Side-chain replacements in a minibinder against a Lentzea anti-sigma factor antagonist

The target was the anti-sigma factor antagonist from Lentzea, possibly a single domain of it.

Target sequence: MRMSEHVPDVPDSVTATEVDGVPVVRVTGEVDEHTVEPIRSALTAQFDRHSPAIVLDLCATTFFGSTGLSVLVESQQRAENQDVVFAVVAPQRAVLRPMAVTGVDRVVHVHQTLPDALAAVRIQLVS

Starting binder sequence: RKKLPPEAASIFEVFDKLIENGYSPETIEEALKHSEEELKDYEELKEDFDLVKKRVEEYIKRKKQ

All structures and binding outcomes described here were predicted by computation, and none was measured.

The first mutant of the binder was Tyr23Trp/His34Glu. Tyr23, in the loop between helices 1 and 2, had hydrogen-bonded to the backbone of target Val73 and Gln77, while His34, on helix 2, had bonded to target Asp105. The mutant ranked far lower than the starting design, which remained the running best. No reliable complex emerged. The bulky indole may have fitted poorly, or the glutamate may have repelled Asp105.

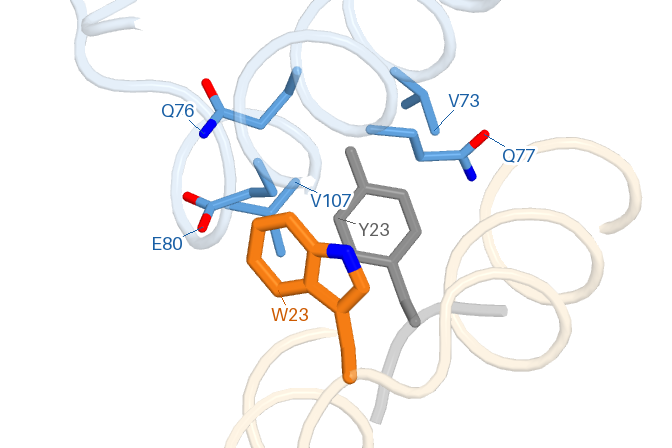
Tyr23Trp near target Val73, Gln76 and Gln77, with the old side chain gray, the new one orange and target residues blue. These views use one predicted model apiece and draw its polar contacts as dashes; the text goes by what most predictions agree on, which may be fewer bonds.

Glu38Met changed a helix 2 residue that formed a salt bridge with target Arg97 and lay against Ala100 and Val101. The ranking was essentially unchanged, and the replacement was not kept. Methionine preserved both nonpolar contacts without the salt bridge, suggesting that the charge was dispensable.

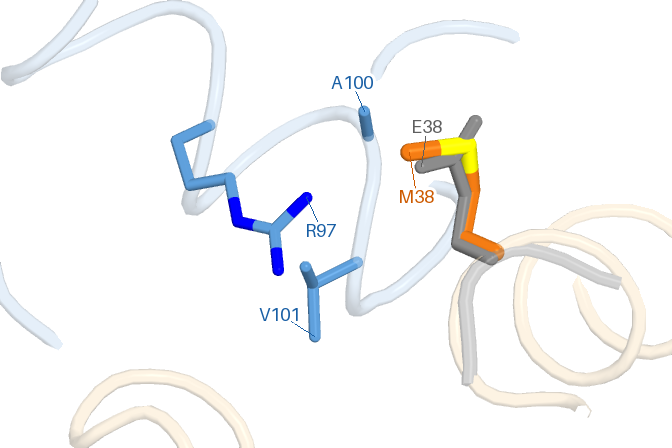
Glu38Met beside target Arg97, Ala100 and Val101.

In Glu7Gln/Ala8Arg/Ser35Val, Glu7 of helix 1 had rested against target Pro98 and Val101, Ala8 had grazed Val101, and Ser35 of helix 2 had hydrogen-bonded to the Val101 backbone. This combination ranked far lower and was dropped. Its placement on the target was uncertain. Valine cannot supply serine's side-chain hydrogen bond, although either of the other replacements could also have been responsible.

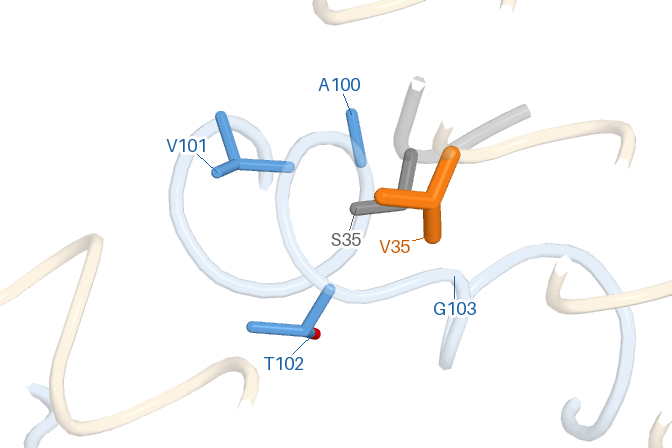
Ser35Val with target Ala100, Val101, Thr102 and Gly103.

Tyr23Phe/Glu38Asp removed the hydroxyl from the tyrosine that bonded to the target backbone and shortened the acid paired with target Arg97. It ranked lower than the running best and was set aside. Phe23 lost the hydrogen bonds and the Val73 contact. Asp38 kept the salt bridge, but binder His34 lost touch with target Ala100, so either replacement may have contributed.

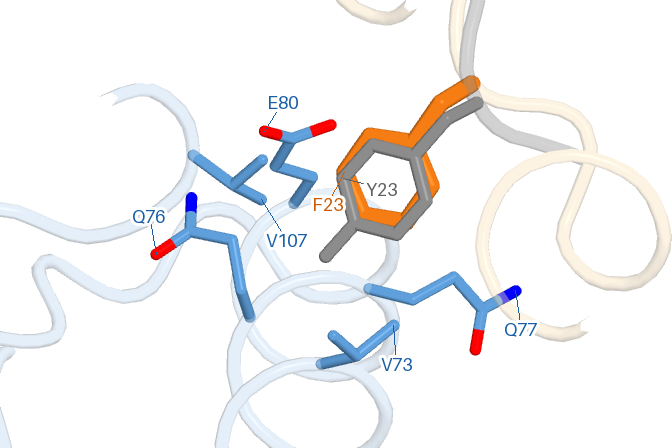
Tyr23Phe near target Val73, Gln76, Gln77 and Val107.

Val14Asn/Glu30Met altered both helices. Val14 had nestled among target Leu69, Thr102 and Val104, and Glu30 had leaned on Arg106. The pair ranked far lower and was discarded. The model gave no dependable binding arrangement. Burying a polar amide in a largely nonpolar patch was a plausible cause, though it was not tested alone.

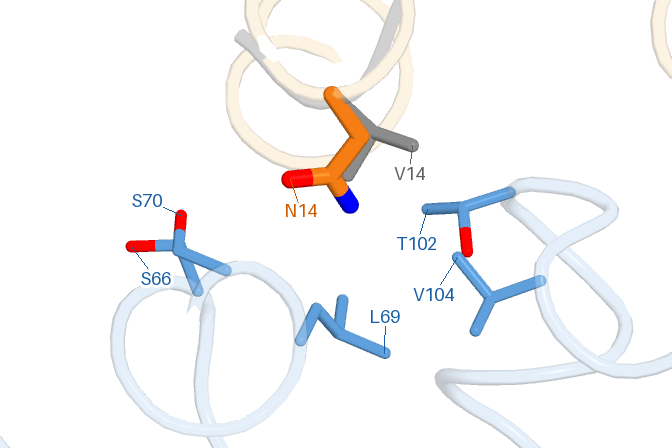
Val14Asn laid onto the earlier design's pose, near target Leu69, Thr102 and Val104.

Pro25Val affected a helix 2 position with no persistent contact with the target. The mutant ranked about level with the running best and was not adopted. Valine made no lasting contact either, as expected for a position outside the interface.

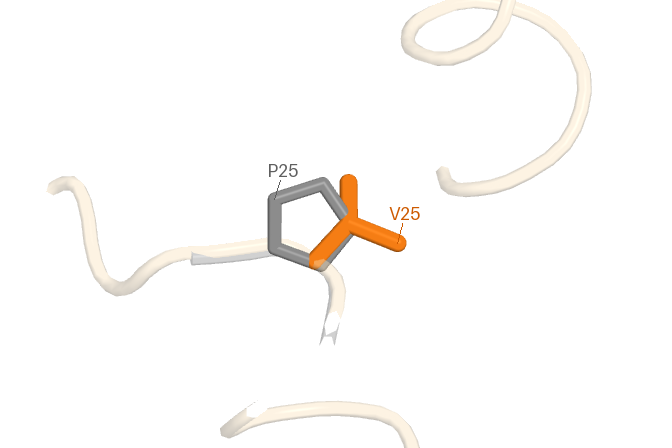
Pro25Val, with no target residue close enough to be drawn.

Phe15Trp/Tyr23Phe/Ala31Ser combined removal of the loop tyrosine's hydroxyl with changes at Phe15, which brushed target Thr102, and Ala31, which sat against Gly103. The result ranked far lower and was rejected. Trp15 met Thr102 and Ser31 stayed against Gly103, but the loop's hydrogen bonds again vanished. Binder Glu13 also lost its bond to target Ser66, and binder Val14 its contact with Leu69, so the larger ring may have displaced helix 1.

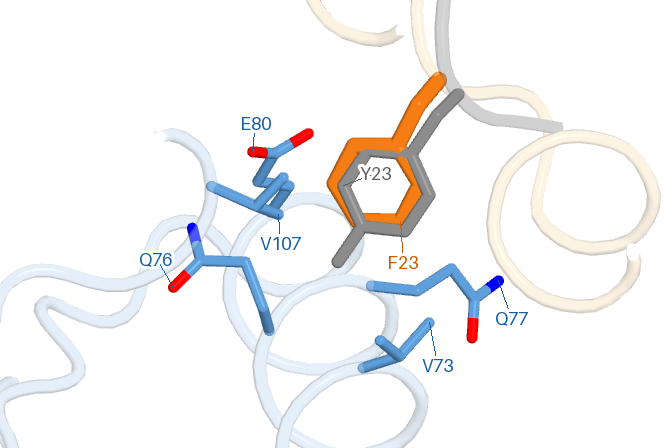
Tyr23Phe beside target Val73, Gln76 and Gln77.

Pro5Lys/Glu38Pro replaced a loop proline that had no regular target contact, along with the glutamate paired with target Arg97. It too ranked far lower, leaving the running best unchanged. Lys5 stayed clear of the target, and Pro38 made a backbone hydrogen bond to Arg97. However, binder Ser35 lost its bond to target Val101, and binder Val14 parted from Val104. Proline lacks the amide hydrogen that helices use and may have distorted helix 2.

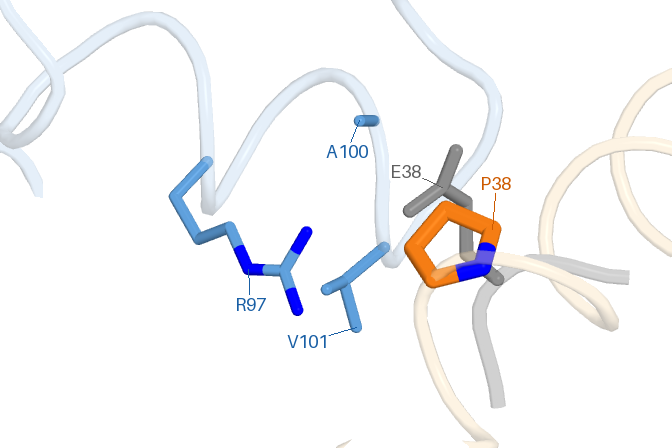
Glu38Pro beside target Arg97, Ala100 and Val101.

Glu38Asp/Leu39Val shortened two neighbors that both touched target Val101. This mutant ranked lower and was not retained. Asp38 preserved the Arg97 salt bridge, but Val39 only just reached Val101, and binder His34 again lost target Ala100. Thinner coverage of this nonpolar patch may explain the decline.

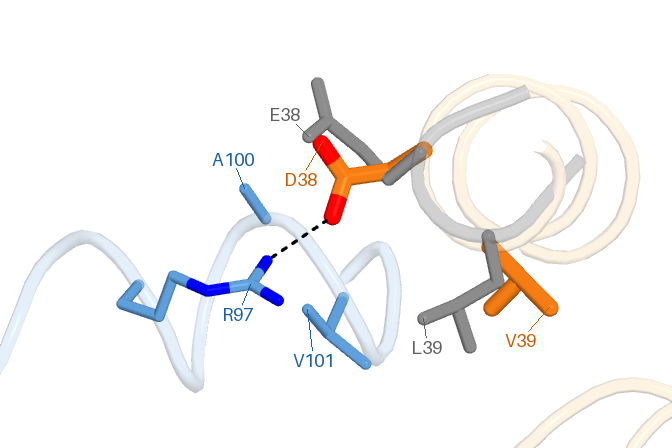
Glu38Asp/Leu39Val near target Arg97, Ala100 and Val101.

His34Arg changed only the histidine that lay against target Ala100 and Arg106 and hydrogen-bonded to Asp105. It ranked higher and became the running best. Arg34 formed a salt bridge with Asp105 and extended along Gly103 and Arg106. Pairing with the acid probably outweighed the nearby positive charge of Arg106.

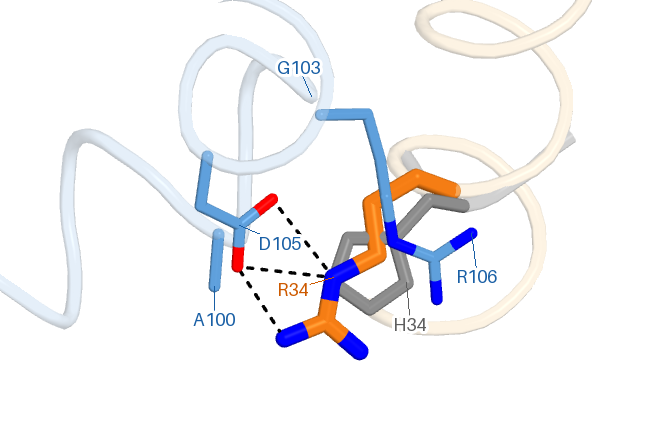
His34Arg among target Ala100, Gly103, Asp105 and Arg106.

On this background came Asn21Leu/Glu38Thr. Asn21, on helix 1, had touched target Val73, Glu74 and Gln77, and Glu38 had supplied the salt bridge to Arg97. The mutant ranked higher, and both replacements were carried forward. Leu21 covered Val73 and Glu74, and its backbone bonded to Gln77. Thr38 gave up the salt bridge but hydrogen-bonded to the Ala100 backbone while still touching Val101. Better nonpolar packing, the new bonds or both could account for the gain.

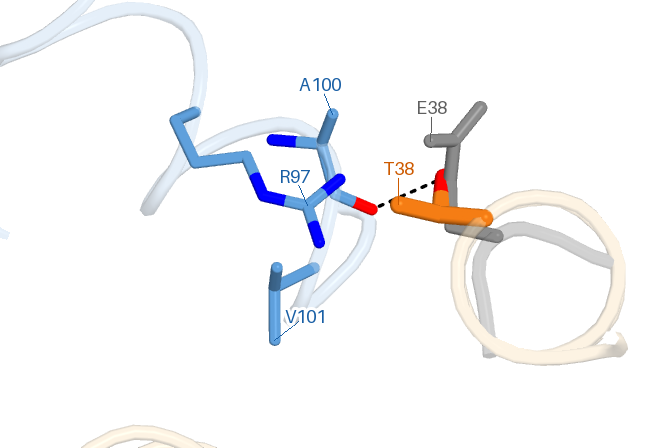
Glu38Thr beside target Arg97, Ala100 and Val101.

Phe15Leu/Leu18Val reduced two helix 1 side chains. In the running best, Phe15 contacted target Thr102, and Leu18 spanned Val73 and Val107. The ranking fell far lower, and neither replacement was kept. Leu15 no longer held contact with the target, and Val18 reached only Val73. Binder Ala31 also lost target Gly103. The smaller side chains probably left the center of the interface underfilled.

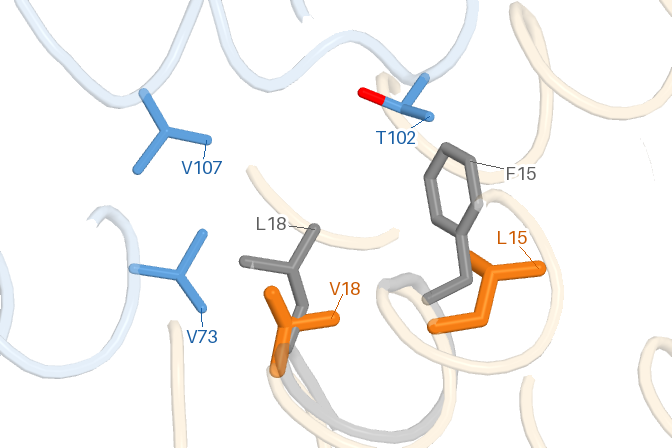
Phe15Leu/Leu18Val with target Val73, Thr102 and Val107.

Ala9His/Ser10Asp/Glu13Val lay earlier on helix 1. Ala9 had made no sustained contact, Ser10 had lightly touched target Ser66, Leu69 and Thr102, and Glu13 had hydrogen-bonded to Ser66. Ranking higher, this mutant took over as the running best. His9 bonded to Ser66, Asp10 bonded to its backbone and met Leu69, and Val13 rested against Ser66. Fuller engagement of this serine likely helped, although no replacement could be credited individually.

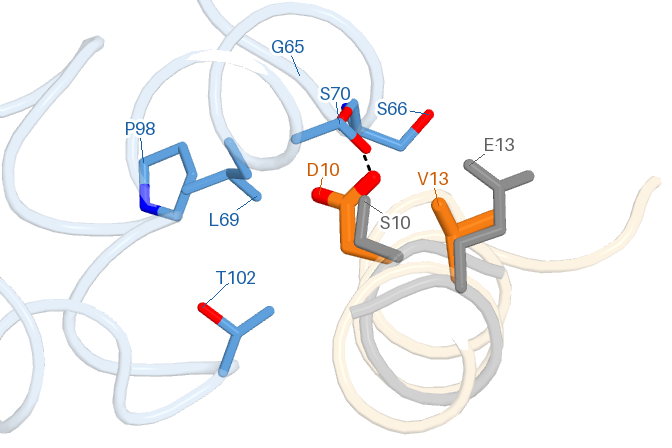
Ser10Asp/Glu13Val near target Gly65, Ser66 and Leu69.

In Lys3Gln/Tyr23Met/Arg34His, Lys3 had been away from the interface, Tyr23 had bonded to the backbone of target Val73 and Gln77, and Arg34 had paired with Asp105. The mutant ranked about the same and was not taken forward. Met23 touched only Gln77, while His34 hydrogen-bonded to Asp105 and Arg106. The contacts did not explain why these losses cost so little, but neither tyrosine nor arginine appeared indispensable here.

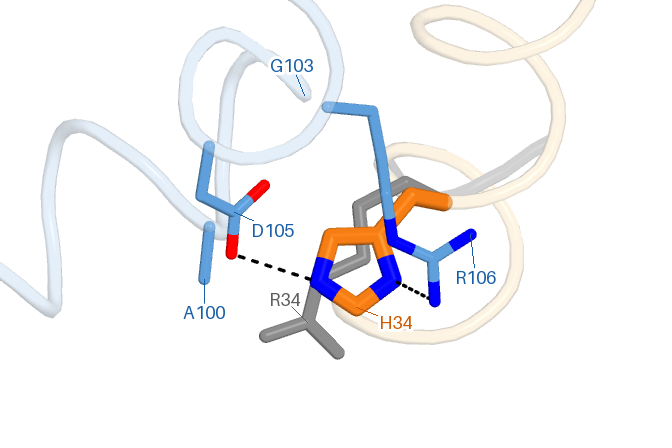
Arg34His among target Ala100, Gly103, Asp105 and Arg106.

Leu21Val/Thr27Ser/Arg34Gly trimmed side chains that had contacted target Val73 and Glu74, Val107, and Asp105 and its neighbors, respectively. It ranked much like the running best, which stayed in place. Val21 touched Gln77, while Ser27 and Gly34 made only faint contact. New contacts from binder Lys17, Gly22 and Tyr23 to target Ser70, Gln77 and Gln76 may have compensated.

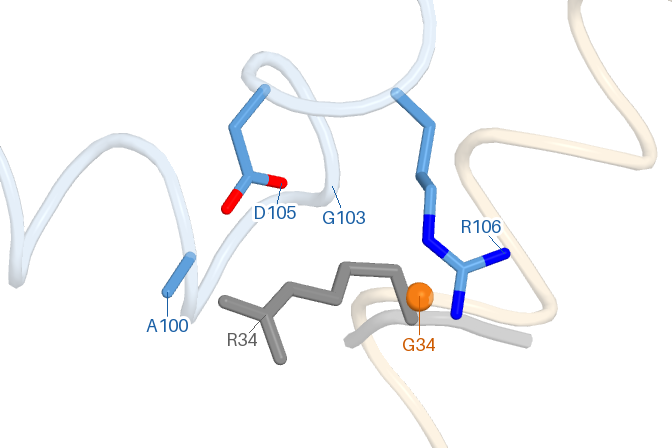
Arg34Gly near target Ala100, Gly103, Asp105 and Arg106.

Leu18Tyr/Glu37Asp/Tyr42His changed the leucine against target Val73 and Val107, a glutamate paired with Arg106, and a loop tyrosine that skimmed Arg97. There was no clear change in rank, and the mutant was not kept. Tyr18 retained both valine contacts and bonded to the backbone of Thr102 and Val104, while His42 bonded to Arg97. These gains may have been offset as Asp37 lost the salt bridge and binder Val14 lost target Val104.

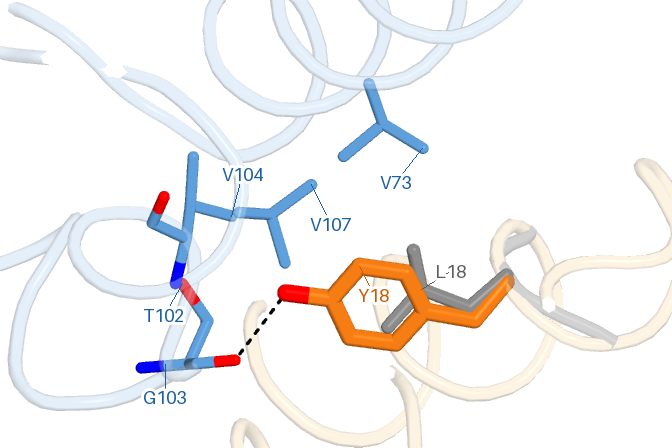
Leu18Tyr among target Val73, Thr102, Val104 and Val107.

The best design overall carried Ala9His/Ser10Asp/Glu13Val/Asn21Leu/His34Arg/Glu38Thr. It ranked far higher than the starting design, and its interface was predicted with confidence.

Final binder sequence: RKKLPPEAHDIFVVFDKLIELGYSPETIEEALKRSEETLKDYEELKEDFDLVKKRVEEYIKRKKQ

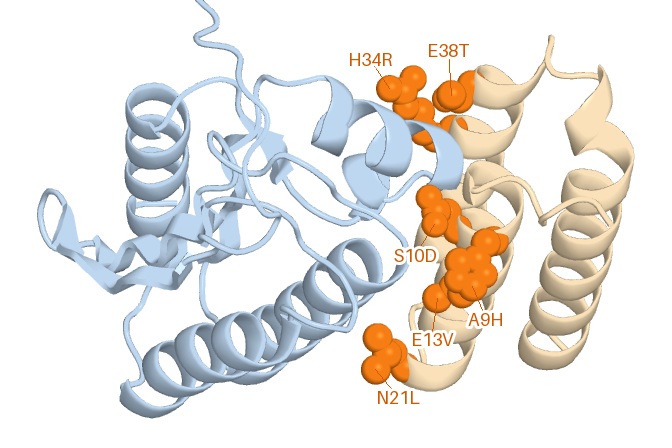
The final complex, with the target pale blue, the binder pale orange and side chains that differ from the start shown as orange spheres.

For this target, the predictions favored a well-filled nonpolar center, with binder Ile11, Val14, Phe15, Leu18 and Leu39 covering target Leu69, Val73, Val101, Thr102, Val104 and Val107. Mutants that put a polar residue at position 14 or shortened 15, 18 or 39 ranked lower, although each carried more than one replacement. Position 18 accommodated tyrosine, whereas tryptophan at 15 appeared only in a mutant ranked far lower.

Around this center, the models favored hydrogen bonds to the target backbone from binder Asp10, Tyr23, Ser35 and Thr38, together with His9 and Val13 at target Ser66 and Leu21 over Val73. At position 23, methionine was tolerated in one combination, but mutants with phenylalanine or tryptophan ranked lower. At the rim, binder Lys17 paired with target Glu74, Glu7 with Arg97, and Glu30 and Glu37 with Arg106. Arginine at 34, facing target Asp105, gave the only predicted gain traced to a single replacement, though later combinations managed without it. Position 38 needed no charge. With the caution due to replacements tested together, the predictions argued against an acid at 34, valine at 35, and aspartate or proline at 38.